Student: How does a nanobody grip a site that mixes exposed hydrophobic side chains with charges and backbone polar groups? The target is a TlpA family protein disulfide reductase from Betaproteobacteria.

Target: MAARAVALMVVALLWMPARAHAVAPGDLAPTFALPALDGGTVSLEAERGQVVWLDFWASWCAPCRQSFPWMAELQRRHGARGLRVLAVNVDVRSADARRFVARDPPPFAIALDPSGDLARRYAIRAMPTSVLIDPQGRVLAVHNGFRTTDTADLERRIERALDAAAGVADGATRR

Starting nanobody: DVQLQASGGGSVQAGGSLRLSCVASQNISDFIVVGWYRQVPGSQRERVALIFFDIIDYAGSVEGRFTISRDNAKNSIYLQMNNLKPEDSAVYYCRAFRRREYWGQGTQVTVSS

Predicted complex (target, then binder):
């Protein structure tokens, strides 16, 4: 009687850090809780139920600065419908961001990411980078850069997201 | 605990070129931001160029004329300055940031018309 000894090879599980991949439509947006510029905390999870325009910006970035008046108008026009603009600052010195916004304080929240950890998790490759996020935390769109020629299309995308979140049925009955 | 040594400044005629070098005393591959700033006496330091992760940004006044790069193997940050103008005259400082900010000593660039 030959007993077979089956040698179990113990395969060591190698924990390899996953490379950051660009955030894409359909993904769950990476969550965060970051210090706010004005004190307190900005959290993406706290915005569940809202449509979020998440914008990565820096005070040294001219297109980022140019987008601020437009984002302020978005917040004012659509805030009551459930739009939340969240601007994540990536200046390594948050005083630079504070100096910029002090000139014209925006009506939207500014989160501070001076370590760049959130920017890395979103794998941003352009400045600014904006991410449209639905009420369940899924990415609807990613927009790289800022050009005034894009603003009408971007606002239409935001309006469609708000309509979907409200559950507005197409086809109010026509006579 | 990181020291930055800037060099490569000098005097040049308008339209000329210079290449600035900044050597770090330690490995710079994990720095979040590296860059160049300049200062004219009596003014604040202004950003010239920086690298944030793999994103490069230039001040509008130097875009198309200056090129920032880094060589992690040599722990070095470079600024190639072409088509120099008298208004580019300044002391140039390299900057790097990891958990804290580091500045070089500065190198004088003088552009004569």
């Amino acid at each position: 009687m030959a007993a077979r000894a089956v040698a179990l090879m113990v395969v060591a599980l190698l924990w390899m850090p996953a490379r950051a991949h660009a955030v894409a439509p359909g993904d769950l947006a990476p969550t965060f809780a970051l210090p706010a510029l004005d004190g307190g905390t900005v959290s993406l999870e706290a915005e569940r139920g809202q449509v979020v325009w998440l914008d990565f910006w820096a005070s040294w970035c001219a297109p980022c600065r140019q987008s601020f008046p437009w984002m302020a108008e978005l917040q004012r026009r659509h805030g009551a419908r459930g739009l939340r603009v969240l601007a994540v600052n990536v200046d390594v010195r948050s005083a630079d961001a504070r100096r910029f916004v002090a000139r014209d304080p925006p009506p939207f929240a500014i989160a501070l990411d001076p370590s760049g950890d959130l920017a890395r998790r979103y794998a941003i490759r352009a400045m600014p980078t904006s991410v449209l996020i639905d009420p369940q935390g899924r990415v609807l769109a990613v927009h790289n850069g800022f050009r005034t020629t894009d603003t009408a299309d971007l606002e239409r995308r935001i309006e469609r997201a708000l309509d979907a979140a409200a559950g507005v049925a197409d086809g109010a009955t026509r006579r | 605990d990181v020291q930055l040594q800037a060099s490569g400044g000098g005097s040049v005629q308008a339209g000329g070129s210079l290449r600035l070098s900044c050597v770090a005393s330690q490995n710079i591959s994990d720095f979040i931001v590296v860059g160049w700033y300049r200062q004219v006496p009596g003014s604040q330091r202004e950003r010239v160029a920086l690298i944030f992760f793999d994103i490069i940004d230039y001040a509008g006044s130097v875009e198309g004329r200056f090129t920032i790069s880094r060589d992690n193997a040599k722990n070095s940050i470079y600024l190639q300055m072409n088509n120099l103008k008298p208004e580019d005259s300044a002391v140039y400082y390299c900057r790097a940031f990891r958990r804290r900010e580091y500045w070089g000593q500065g190198t004088q660039v003088t552009v004569s018309s």

Tutor: It has to cover greasy surface without stranding polar groups. Every structure and outcome here is computed, not measured. Numbering runs sequentially along each chain, without an antibody scheme. Each step edits the parent, the best binder so far.

Student: Binder I32 touches target S115, D54 grazes target R125, and F97 rests on target V92. Should I worry that I32N+D54E+F97K might wreck binding?

Tutor: Binding is predicted to worsen. No reliable pose emerges, so the cause is unclear.

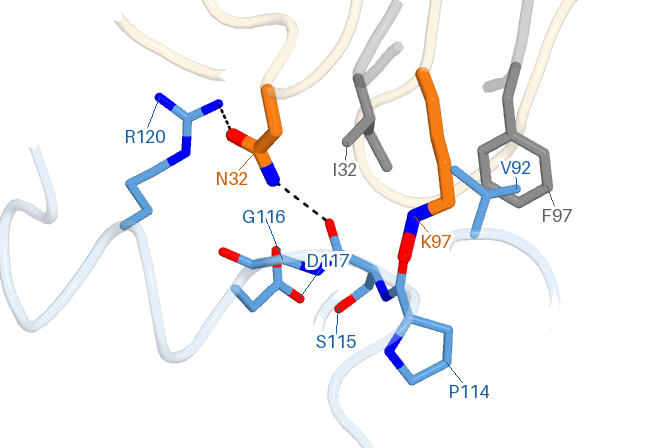
I32N+F97K near target V92 and S115, with old side chains gray, new ones orange and target residues blue. These views use one predicted model apiece and draw its polar contacts as dashes; the text counts only contacts that most of the models share.

Student: Would ordering just I32N+F97K, replacing those contacts with target S115 and V92, give me a better binder?

Tutor: No, a worse one is predicted, again without a dependable pose. Losing hydrophobic contact may cost this parent too much.

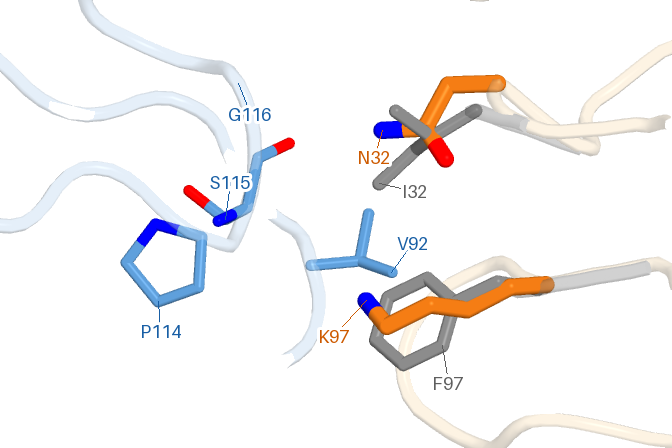
I32N+F97K overlaid on the parent's pose, near target V92 and S115.

Student: Binder L50 lies against target W60. Predict how L50A affects complex formation.

Tutor: It is predicted to be disfavoured, with uncertain placement. Alanine probably leaves the tryptophan poorly covered.

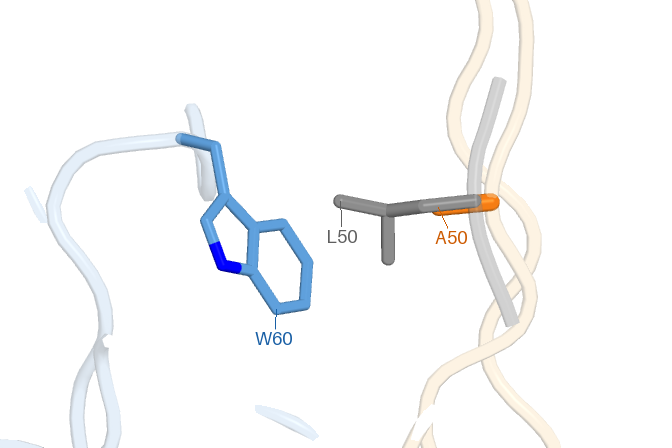
L50A beside target W60.

Student: Binder I32 meets target S115, D54 brushes target R125, and R100 has no stable partner. After I32N+D54E+R100S, how well does it bind?

Tutor: Probably less well. The model finds no convincing pose, and no single edit can be blamed.

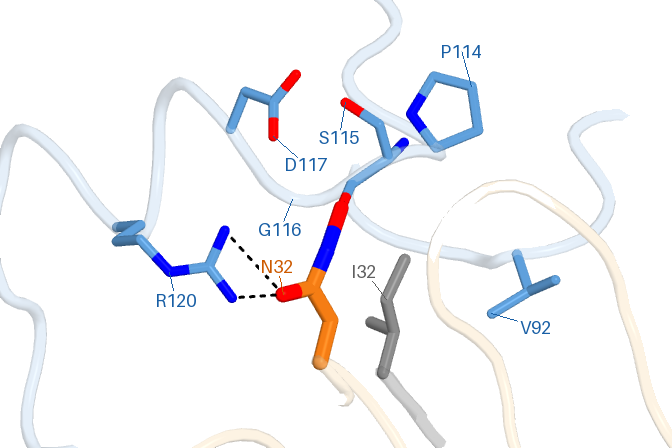
I32N near target S115, D117 and R120.

Student: Binder F53 covers target G116, A119 and R120, while I28 and D30 make no lasting contact. Should I28V+D30K+F53L worry me?

Tutor: No, predicted binding improves, making this the parent. L53 keeps target A119 and R120, V28 and K30 remain unengaged, and binder F52 loses target M127. Leucine may fit the helix better, but the edits share the credit.

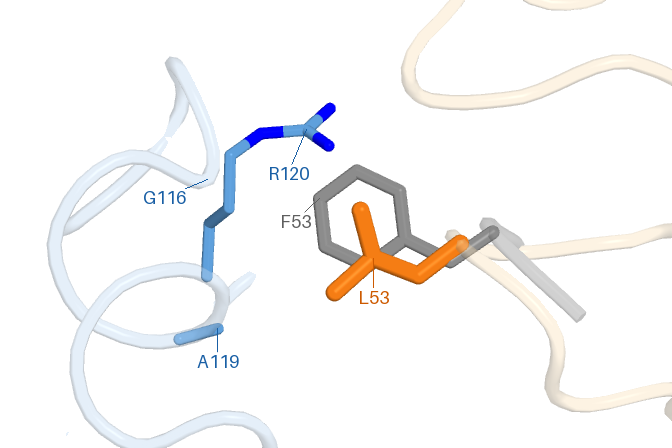
F53L against target G116, A119 and R120.

Student: Would L50Y, changing the leucine on target W60, be a better binder to order?

Tutor: No, it is predicted to be far worse, with no trustworthy pose. Tyrosine may crowd W60. Since alanine also loses, the position seems sensitive to size.

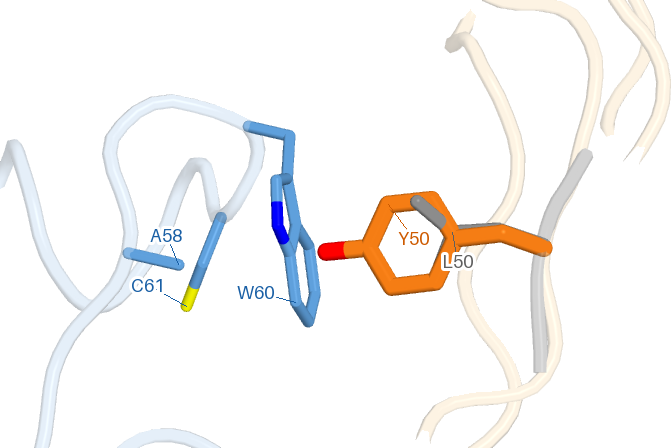
L50Y overlaid on the parent's pose, near target A58, W60 and C61.

Student: Binder I32 now touches target S115 and G116, and F97 still meets target V92. What does I32N+F97K do to complex formation here?

Tutor: It is predicted to be strongly favoured, and both edits carry forward. N32 keeps its packing and hydrogen-bonds to target D117, R120 and the S115 backbone. K97 lies along target V92 and hydrogen-bonds to the P114 backbone. Binder S29's backbone also bonds to target R120, and F52 gains target G116 and M127.

Satisfying those polar groups plausibly explains the gain. The same pair lost before I28V+D30K+F53L, so its value depends on the surrounding sequence.

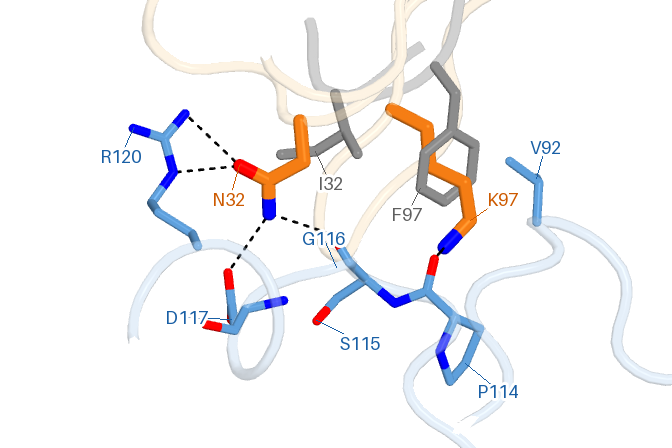
I32N+F97K among target V92, P114, S115, D117 and R120.

Student: Binder D57 sits against target W60. How well does it bind after D57Q?

Tutor: Probably less well. Q57 still touches W60, so the contacts don't explain the drop.

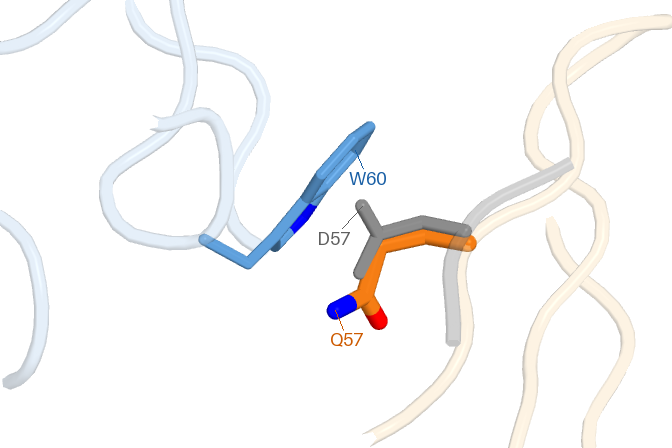
D57Q beside target W60.

Student: Binder D54 currently has no consistent partner. Could D54E wreck binding?

Tutor: It seems to leave predicted binding alone, so the parent stays. The longer E54 only skims target R125, probably too little to matter.

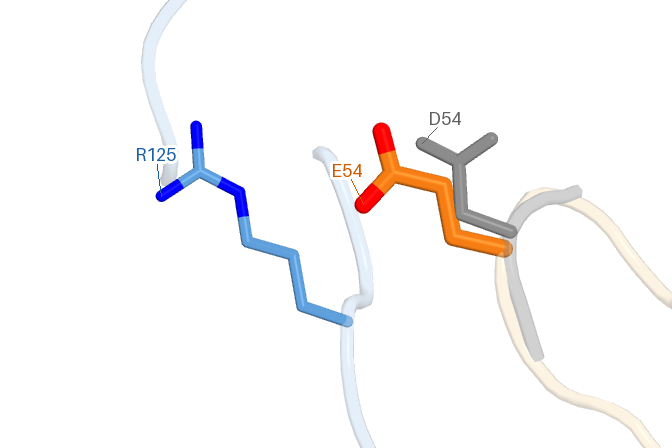
D54E near target R125.

Student: Binder N32 bonds to target S115, D117 and R120, D57 touches target W60, and K97 contacts target V92 and P114. Would ordering N32L+D57L+K97R get me a better binder?

Tutor: No, a much worse one is expected, and its pose is unresolved. Leucine cannot make asparagine's side-chain hydrogen bonds, though any of these edits could contribute.

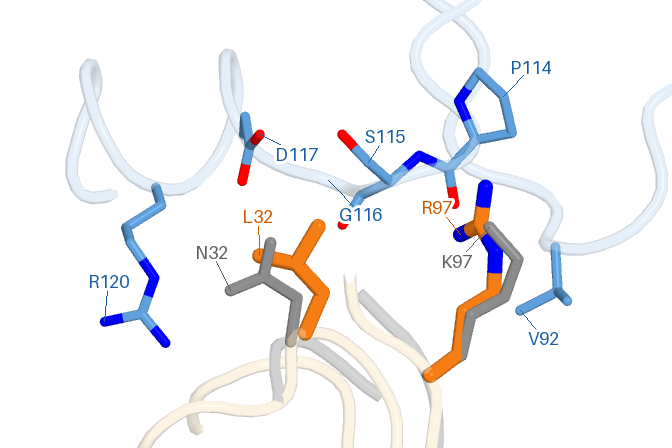
N32L+K97R overlaid on the parent's pose, near target V92, S115, D117 and R120.

Student: Binder L50 meets target W60, and R98 forms a salt bridge with target D117. Predict the effect of L50M+R98F.

Tutor: Complex formation is predicted to be strongly disfavoured, with no settled pose. Phenylalanine cannot pair with an acid, and methionine may fit W60 poorly, but their effects aren't separable.

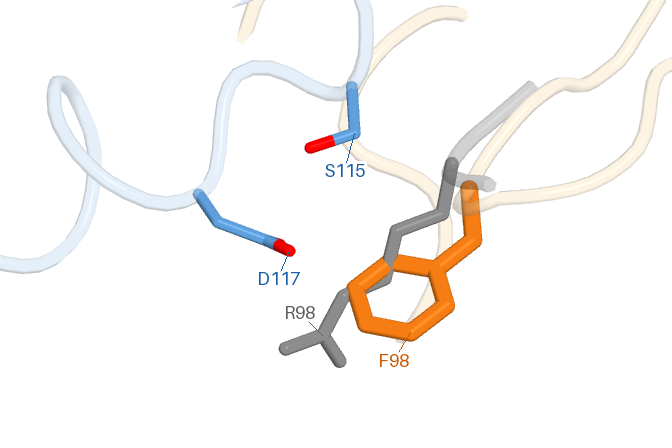
R98F near target S115 and D117.

Student: Binder F52 spans target W60, V90, G116, A119 and M127, while K97 contacts target V92 and P114. How is binding after F52Q+K97V?

Tutor: Probably far weaker, and no pose is credible. Glutamine may suit that greasy patch badly, while valine lacks lysine's reach and amine.

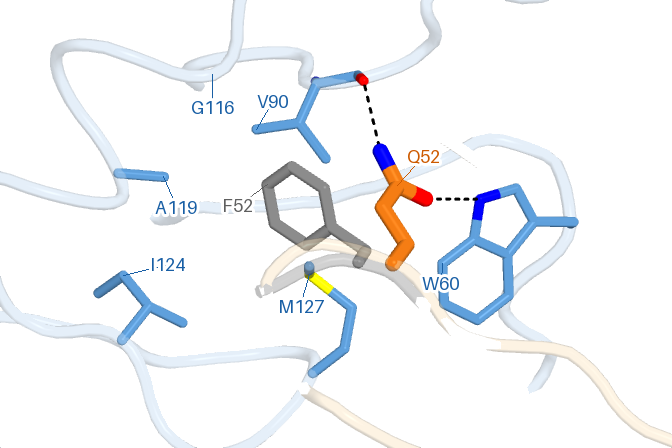
F52Q near target W60, V90, A119 and M127.

Student: Binder V33 leans on target V92. Should I be worried about V33T?

Tutor: No, it should enhance predicted binding, and it joins the parent. Threonine, similarly shaped but more polar, still touches V92. Binder I55 loses target I124, and K97 loses its bond to target P114, so the contacts leave this gain unexplained.

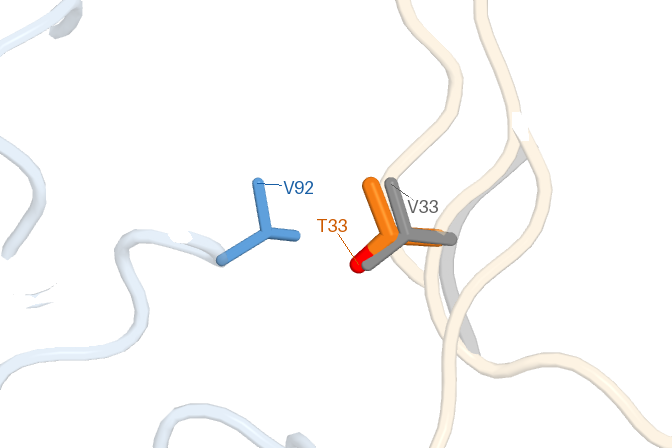
V33T against target V92.

Student: Binder R95 touches target V92 and R93, close to the latter's positive charge. Would ordering R95N give a better binder?

Tutor: Yes, a better one is predicted, and it becomes the parent. N95 makes no persistent contact, but binder E101 regains its salt bridge with target R93, and I55 recovers target I124. Relief of charge repulsion is the likely reason.

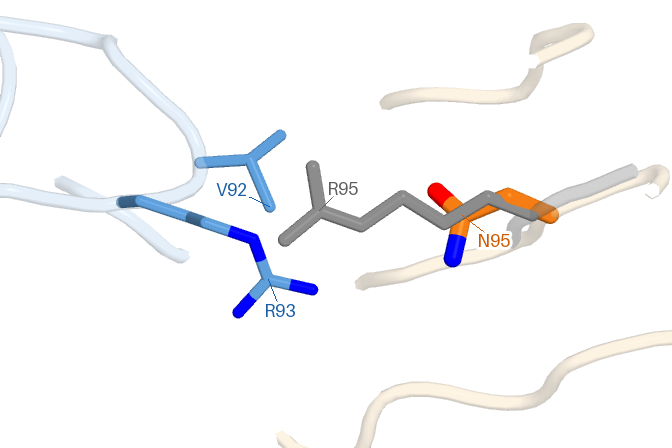
R95N near target V92 and R93.

Student: Binder N32 bonds to target S115, D117 and R120, L53 covers target A119 and R120, and I55 lines target I124 through M127. Predict the outcome of N32Q+L53F+I55L.

Tutor: Complex formation is predicted to be heavily disfavoured, without a reliable pose. Each edit keeps similar chemistry but changes length or shape, suggesting that geometry matters at one or more of these positions.

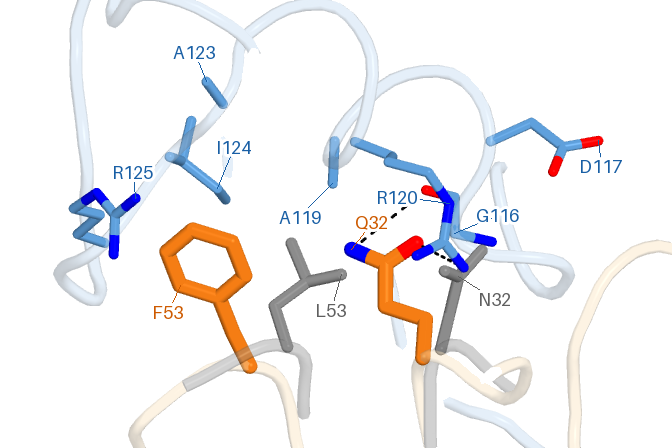
N32Q+L53F near target D117, A119 and R120.

Student: Binder F52 contacts target W60, V90, G116 and A119, and D57 also touches W60. After F52K+D57E, how well does it bind?

Tutor: Probably much less well, with placement unresolved. Burying lysine's charge in a hydrophobic patch is likely costly, and lengthening residue 57 may also hurt, as D57Q suggests.

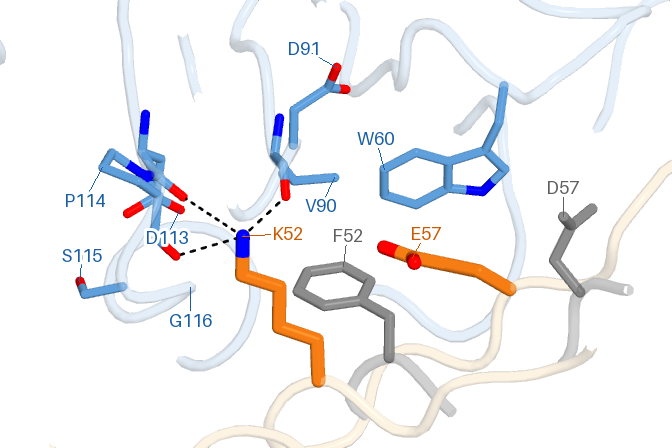
F52K+D57E near target W60, V90 and G116.

Student: Which design comes out best overall?

Tutor: The one carrying I28V+D30K+I32N+V33T+F53L+R95N+F97K. It has a confidently modelled interface and far better predicted binding than the start.

Final nanobody: DVQLQASGGGSVQAGGSLRLSCVASQNVSKFNTVGWYRQVPGSQRERVALIFLDIIDYAGSVEGRFTISRDNAKNSIYLQMNNLKPEDSAVYYCNAKRRREYWGQGTQVTVSS

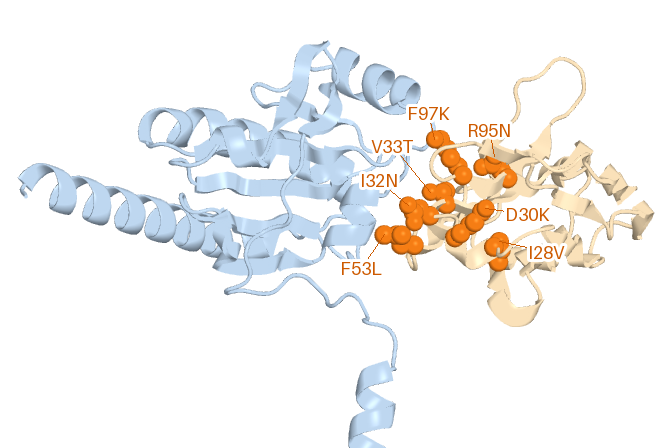
The final complex, with target pale blue, binder pale orange and side chains that differ from the start as orange spheres.

Student: So what does this target want from a binder?

Tutor: The predictions favor hydrophobic CDR2 contacts with polar ones alongside. Binder L50 and F52 cover target W60, with the short acidic D57 beside it. L53 meets the helix at target A119 and R120, and I55 follows target I124 through M127.

Once I28V+D30K+F53L is present, they favor binder N32, hydrogen-bonding to target S115, D117 and R120, together with K97 along target V92, where T33 also sits. Binder R98 and R99 pair with target D117, and E101 with target R93, beside a neutral residue 95.

They argue against a positive charge at binder position 95, shrinking or enlarging L50, and glutamine at 57. Less certainly, because those edits came in groups, they discourage polar replacements for F52 and giving up N32 or R98.